Mutating a minibinder against a PAS domain-containing protein from Neorhizobium alkalisoli

Target sequence, possibly one domain of the protein: MGIQAIFQPDLSQLGMYAFDVCANKLIGDSAFANIHGLPVDKAANGLSIEFIINRIVDGDRERTAKEVHTAILTGAFIQSQFRVKTESGELKHVGWFGRCLHDADGMPTQFTGGVFDQSKGFVGRH

Starting design, a minibinder of 92 residues: SSKSARKILKKFRSRFEKAARKAEKEFKGGDSSSKADVREVIEQYEKFLKRMEKVLKNTKNPARIKRIVKLGKSLFKMFITILKLIIKSKKQ

Here is the predicted structure of the unmutated complex.
């Protein structure tokens, strides 16, 4: 529950993730799993970036892969969206944001951030 | 060691240059948009490779070298994946 606003997003639906770039291993919490339409234990045990990319619909896949690649290499904050197709065939609209941390030598380390249901759009002034 | 890291870097650079040439050749007769996308991805990875080379030249800790090499392998795999996606999507 946020502060008083007419159409404030419900942040209790925010999923958190951490991606270890070196290990190619992303872990996500239960909200992350639910938003992606994944089993909770699968997200908790770790996912490869290829697994995540392959679930993205064809129309969003190239753009999202390029966005992630650029954000990893630059360390810039990113906010974007993509659609995933679940095992049941349902389409889910995933909004996401994050940033890749770099170590003192400028080497990418951990990409962290959040995901949310993009049906209404989390991004905005609300 | 530094000598081992330099040998691995030479391999990374060779593989990178081969992949870049192949990707650019695939789009030799293609539209200018596809060529620009491929070049942008190639330039981004090359910037990373140059930085990795500088770090490895100054790094003597074996555990640190191993971690940086593993990172380089992870990012190279991603670079190849993205090139393949651009090529597939632009040929449709």
């Amino acid at each position: 529950m946020g502060i008083q606003a007419i159409f404030q997003p419900d942040l209790s639906q925010l999923g958190m993730y951490a991606f270890d770039v070196c290990a190619n291993k992303l872990i996500g919490d239960s909200a992350f799993a639910n938003i992606h339409g994944l089993p909770v234990d699968k997200a908790a045990n770790g996912l490869s970036i290829e697994f995540i990319i392959n679930r993205i619909v064809d129309g969003d896949r190239e753009r999202t892969a390029k966005e992630v690649h650029t954000a990893i290499l630059t360390g810039a904050f990113i906010q974007s969206q993509f659609r995933v197709k679940t095992e049941s065939g349902e389409l889910k609209h995933v909004g996401w944001f994050g940033r890749c941390l770099h170590d003192a030598d400028g080497m990418p380390t951990q990409f962290t951030g959040g995901v949310f249901d993009q049906s209404k759009g989390f991004v905005g002034r609300h | 060691s530094s000598k081992s890291a330099r040998k691995i870097l030479k391999k990374f650079r060779s593989r990178f240059e081969k992949a870049a040439r192949k990707a650019e050749k695939e789009f030799k007769g293609g539209d200018s948009s596809s060529k620009a996308d491929v070049r942008e991805v190639i330039e981004q990875y090359e910037k990373f490779l140059k930085r990795m080379e500088k770090v490895l030249k100054n790094t003597k800790n074996p555990a640190r070298i191993k971690r940086i090499v593993k990172l380089g392998k992870s990012l190279f795999k991603m670079f190849i994946t993205i090139l393949k996606l651009i090529i597939k999507s632009k040929k449709q």

The site on the target has a hydrophobic middle, formed by Val21, Cys22, Ile49, Ile72, Leu73 and the loop residues Met107 and Pro108. One helix presents Arg61, Glu62, Lys66, His69 and Thr70, while the loop adds the acidic Asp103 and Asp105. The binder meets this surface with its second and third helices.

All structures and outcomes here are computed predictions, untested by experiment. Each round introduces mutations into the incumbent, the best binder so far, which is initially the starting design.

1. The mutations are Q44N and L71M, and the predicted hold on the target is far looser. The shorter Asn44 keeps a hydrogen bond to target Thr70 but no longer reaches His69. Met71 stays against the target's Cys22, Met107 and Pro108 while losing Val21. Either mutation could be responsible, and neither is kept.

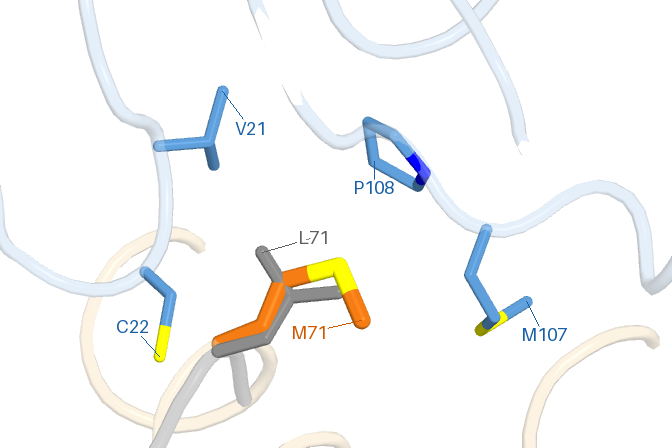
L71M beside target Val21, Cys22, Met107 and Pro108, with the old side chain gray, the new one orange and target residues blue. Dashes in these pictures mark polar contacts in a single prediction; a bond that most other predictions lack is treated as absent in the text.

2. With F48Y, R67K and L75I, the predicted affinity falls. Binder Phe48 lies against the target's Leu73, Met107 and Pro108; tyrosine gives up Met107 and hydrogen-bonds to the backbone of Ile72 and Leu73. A hydroxyl may be a poor bargain in such nonpolar surroundings. Lys67 settles against target Cys22, and Ile75 only grazes Val21. The incumbent stands.

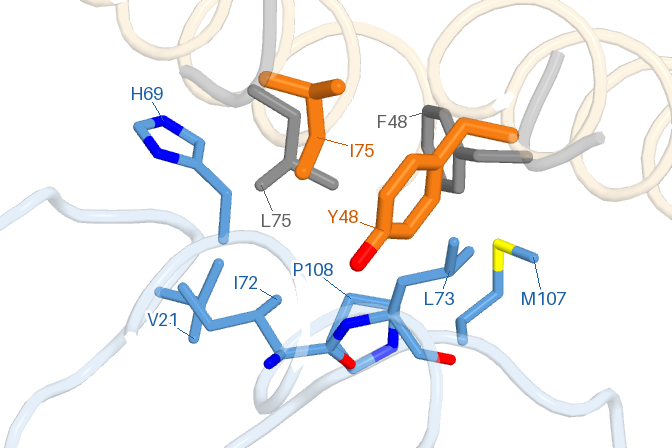
F48Y and L75I with target Val21, Ile72, Leu73, Met107 and Pro108.

3. Carrying R67W, L85Q and I86P, the binder is predicted to bind worse than the incumbent and is set aside. Trp67 spreads over the target's Cys22, Met107 and Thr109, and Gln85 retains contact with Arg61. However, Pro86 nearly loses target Glu62, and binder Ser89 loses its hydrogen bond to that residue. Proline, lacking a backbone amide hydrogen, plausibly distorts the third helix.

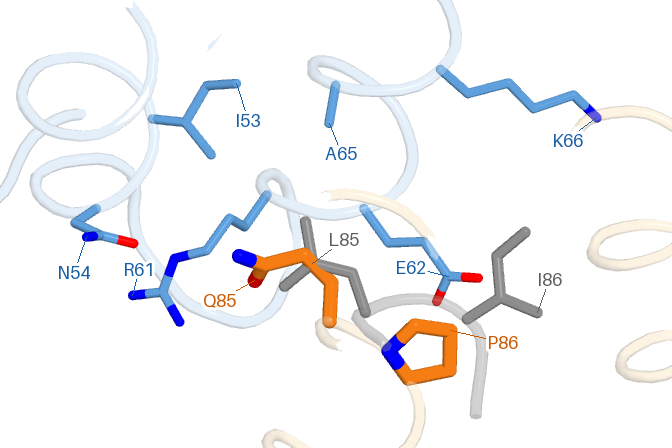
L85Q and I86P near target Arg61, Glu62, Ala65 and Lys66.

4. Introduced into the incumbent, L71V, I82Q and K90R produce no net change in predicted binding and are not retained. Val71 loses target Val21, Gln82 adds a hydrogen bond to His69, and Arg90 forms a salt bridge with Glu62. Gains and losses may cancel, but the loss of Val21 now looks insufficient to explain round 1.

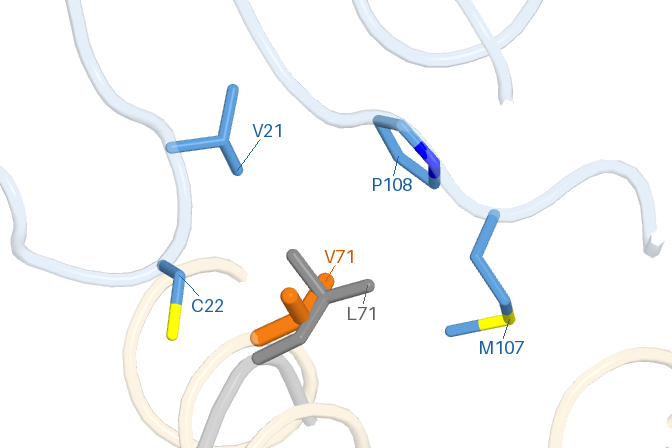
L71V among target Val21, Cys22, Met107 and Pro108.

5. The mutations are Y45Q, R51Y and I86T, and the modelled hold is much looser, so the incumbent stays. Binder Arg51 rests on target Gly106 and Met107 and hydrogen-bonds to the Gly106 backbone. Tyrosine keeps only Met107 and removes a positive charge beside an acidic loop, a possible cost. Thr86 gains a hydrogen bond to target Glu62, while binder position 45 remains marginal to the interface.

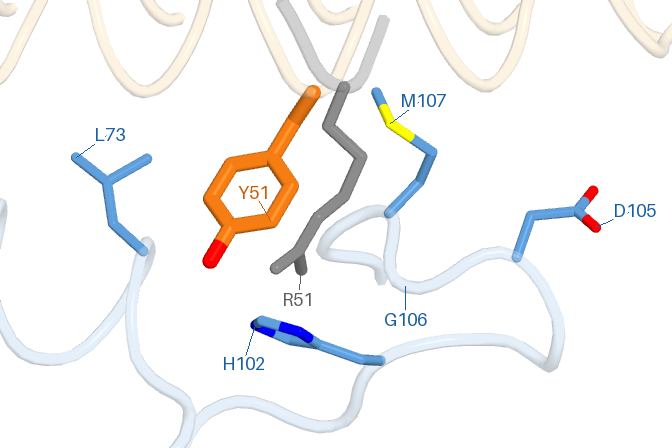
R51Y beside target Asp105, Gly106 and Met107.

6. With R67W and L75I, the predicted affinity rises, and this design becomes the incumbent. Where arginine only brushes target Cys22, Trp67 covers Cys22, Met107 and Thr109. Ile75 extends leucine's contact with target Val21 to Leu73 and Pro108. Fuller coverage of the hydrophobic middle probably explains the gain. Both mutations appeared earlier in weaker designs, where their companions may have masked a benefit.

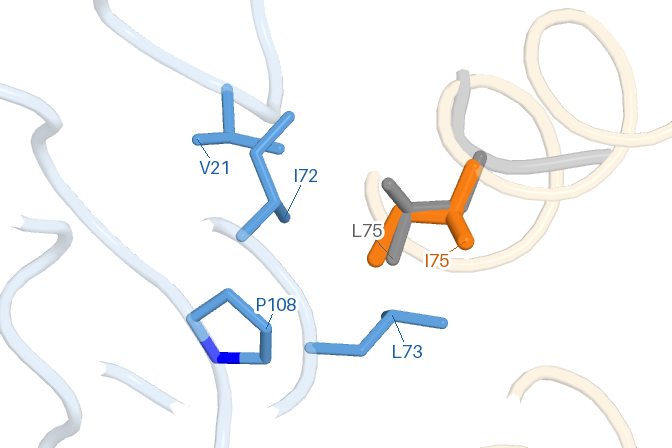
L75I with target Val21, Ile72, Leu73 and Pro108.

7. Carrying F48I, S74K and I75L, the binder is predicted to bind worse than the incumbent, which remains. Ile48 keeps only target Leu73, and the restored Leu75 finds no lasting partner. Lys74 trades serine's hydrogen bond to the target Val21 backbone for contact with Asn24. All three mutations thin the central contacts, so the blame cannot be apportioned.

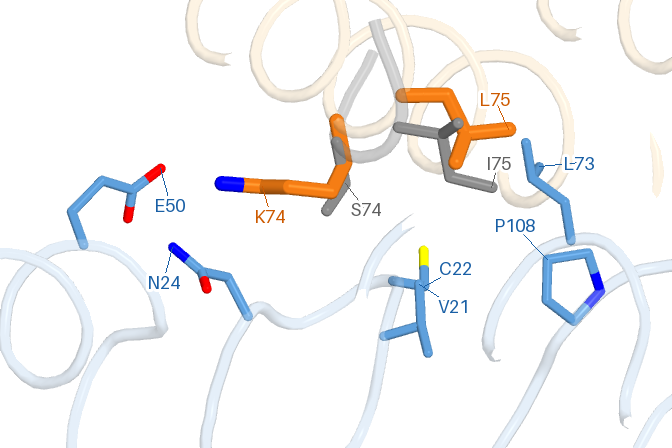
S74K and I75L near target Val21, Cys22, Asn24, Leu73 and Pro108.

8. Introduced together, S74W, K77V and I86T produce a large loss in predicted binding and are discarded. Trp74 touches the target's Phe19, Val21, Asn24 and Ile49, but the backbone hydrogen bond disappears and binder Ile75 loses Val21. The bulky ring may disturb the fit of its neighbours. Thr86 draws back from target Glu62 and Lys66, while Val77, like the lysine before it, scarcely reaches Glu50.

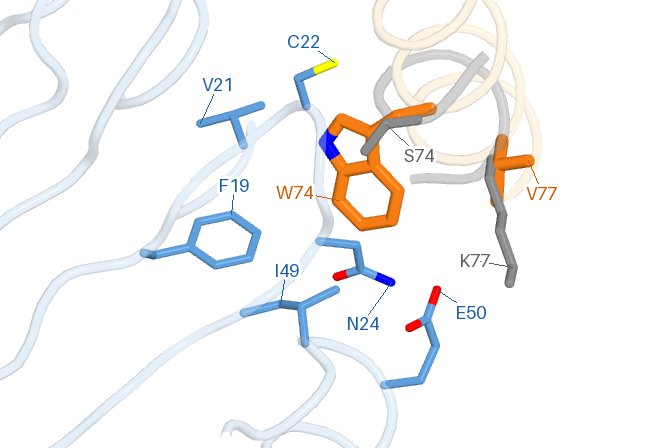
S74W and K77V with target Phe19, Val21, Asn24, Ile49 and Glu50.

9. The mutations are R51E, K70I and M78A, and the predicted hold is far looser. The variant cannot be placed reliably on the target and is dropped, so only the old contacts offer clues. Alanine cannot span target Phe19, Ile49 and Ile72 as Met78 does, and Glu51 would bring negative charge near the acidic loop. Ile70 replaces a lysine that lies against target Cys22.

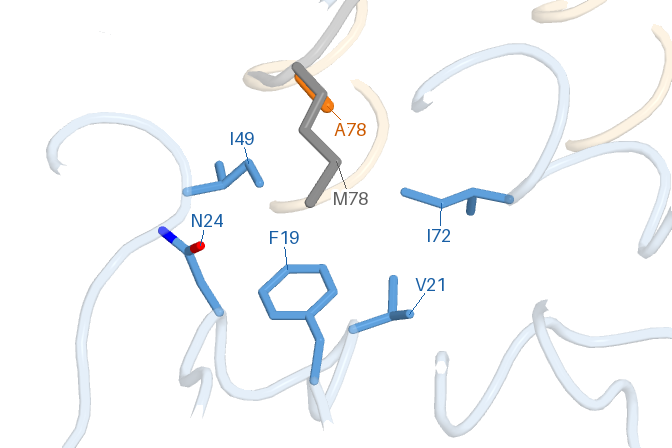
M78A, with the variant laid onto the earlier design's pose, near target Phe19, Ile49 and Ile72.

10. With R51K and T81L, the predicted affinity stays about where it was, and the incumbent is unchanged. Lys51 preserves both the positive charge and the contacts with target Gly106 and Met107, suggesting that either long basic side chain serves. Leu81 newly reaches target Ile53, without evident benefit.

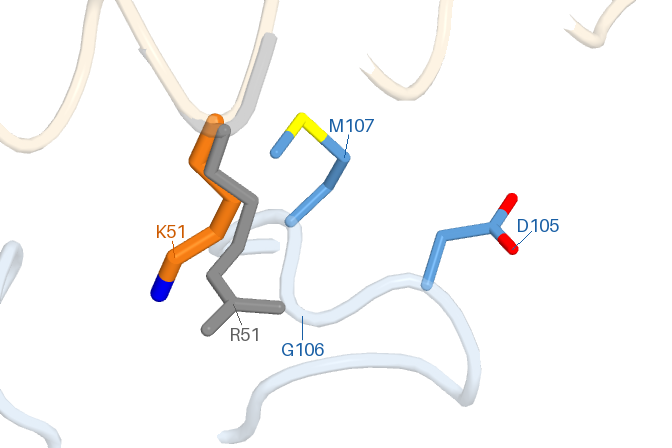
R51K beside target Asp105, Gly106 and Met107.

11. Carrying D37G, W67K and I86M, the binder is predicted to bind much like the incumbent and does not replace it. Gly37 sheds a salt bridge with target Lys66, but also an unfavourable approach to Glu62. Met86 keeps isoleucine's contacts with both. Lys67 abandons nearly all the target surface that tryptophan covers, so either Trp67 matters less than its contacts suggest or the other mutations compensate.

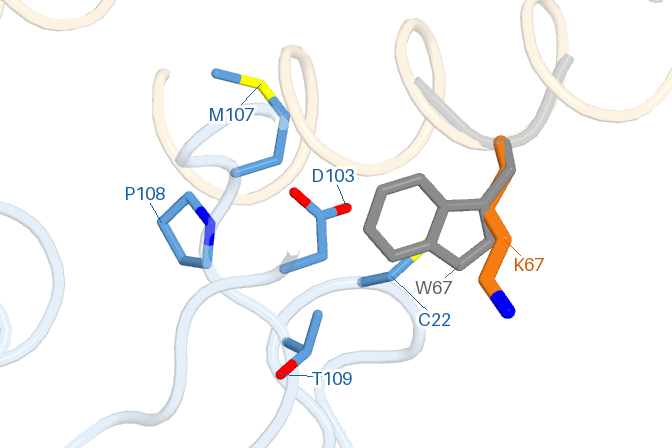
W67K with target Cys22, Met107 and Thr109.

12. Introduced into the incumbent, Q44L, R51K and I86M produce a gain in predicted binding, and all are carried forward. Leu44 exchanges glutamine's hydrogen bond to target Thr70 for nonpolar contact with Thr70 and Leu73. Lys51 and Met86 keep their predecessors' partners. Elsewhere, binder Val41 meets target Lys66, and binder Asp37 no longer crowds Glu62. Since R51K and I86M each featured in a neutral round, Q44L is the likeliest contributor, although it is not tested alone.

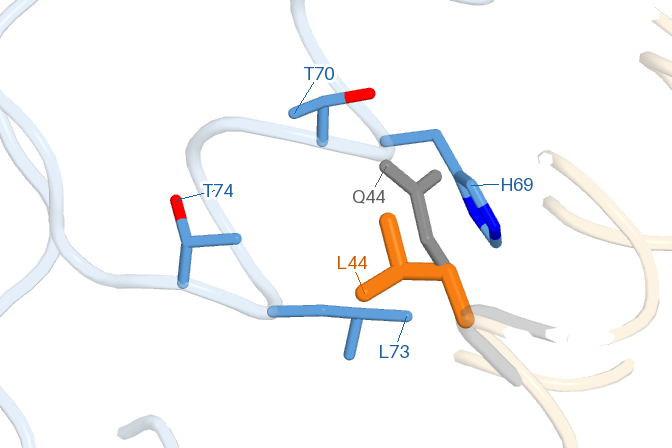
Q44L with target His69, Thr70, Leu73 and Thr74.

13. The mutations are D37N, N58R and S74N, and the modelled hold is neither appreciably tighter nor looser. Asn37 turns the salt bridge with target Lys66 into a hydrogen bond, while binder Glu40 takes up the ionic pairing. Arg58 pairs with target Asp105, and Asn74 bonds to the backbone of Cys22 instead of Val21. None is adopted.

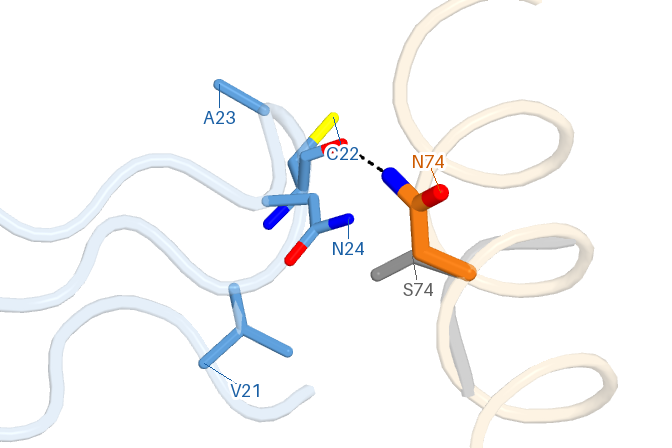
S74N beside target Val21, Cys22, Ala23 and Asn24.

14. With only N58R and S74N, the predicted affinity again stays level, leaving the incumbent in place. The salt bridge to target Asp105 and the shifted backbone bond both recur. Comparison with round 13 implies that D37N makes little difference. The new salt bridge may add little because water competes for exposed charges.

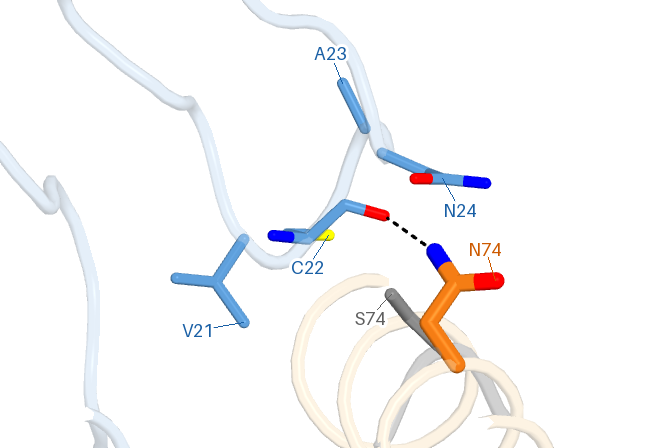
S74N with target Val21 through Asn24.

15. Carrying S74N and M78L, the binder is predicted to bind like the incumbent, and neither mutation is kept. Asn74 again bonds to the target Cys22 backbone. Leu78 touches target His69, whereas methionine touches Ile49 and Ile72. A sizeable hydrophobic residue seems adequate here even when its partners change.

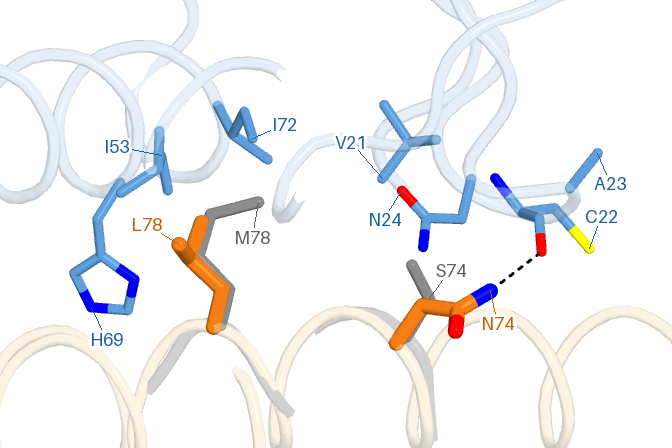
M78L and S74N near target Val21, Cys22, His69 and Ile72.

16. Introduced into the incumbent, D37N and S89K produce no net change in predicted binding and are left behind. Asn37 and binder Glu40 engage target Lys66 as in round 13. Lys89 replaces serine's hydrogen bond to target Glu62 with a salt bridge. This polar edge appears to accept several arrangements equally well.

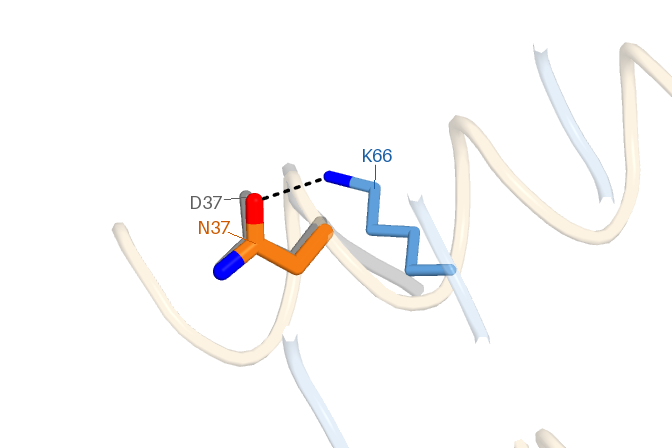
D37N beside target Lys66.

17. The mutations are K51Q, K70E and L71A, and the predicted hold is looser, so the incumbent stands. Gln51 bonds to the target Asp105 backbone but leaves Gly106 and Met107. Glu70 still touches target Cys22. Ala71 retains only Cys22, losing Val21, Met107 and Pro108. Uncovering that hydrophobic patch and removing positive charge are both plausible causes.

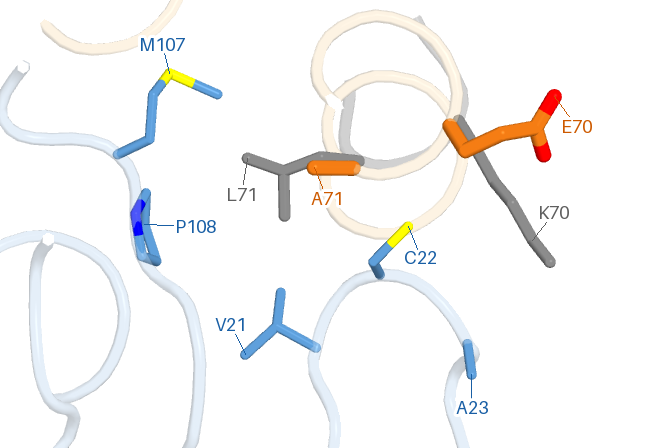
L71A and K70E with target Val21, Cys22, Met107 and Pro108.

The best design overall comes from round 12. It carries Q44L, R51K, R67W, L75I and I86M, has a confidently modelled interface, and is predicted to bind better than the starting design.

Final sequence: SSKSARKILKKFRSRFEKAARKAEKEFKGGDSSSKADVREVIELYEKFLKKMEKVLKNTKNPARIKWIVKLGKSIFKMFITILKLMIKSKKQ

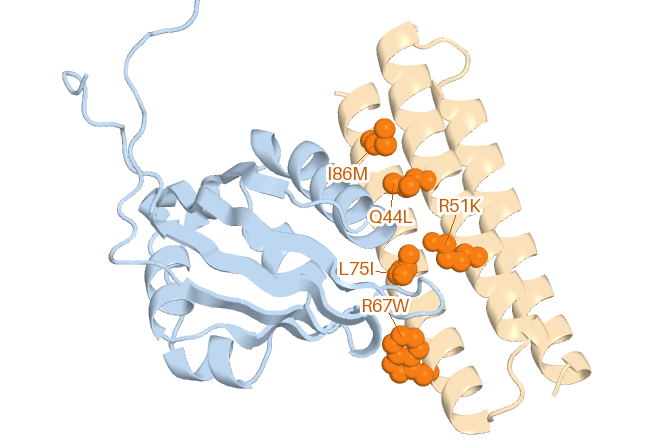
The final complex, with the target pale blue, the binder pale orange and side chains that differ from the start as orange spheres.

The predictions favor a binder that covers the target's hydrophobic middle with well-fitted nonpolar side chains. Binder Phe48, Leu71 and Ile75 share the surface formed by target Val21, Leu73, Met107 and Pro108, and Leu44 extends the coverage toward Thr70. Binder position 78 accepts methionine or leucine, while Trp67 adds contact but may be dispensable.

Around this core, the predictions favor lysine or arginine at binder position 51, a modest polar residue at 74 that can bond to the target backbone, and isoleucine or methionine at 86. Extra salt bridges at the edges bring no clear predicted gain. The choices to avoid, all judged from combined mutations, are alanine at 71 or 78, tyrosine or isoleucine at 48, lysine or tryptophan at 74, loss of the positive charge at 51, and proline or threonine at 86.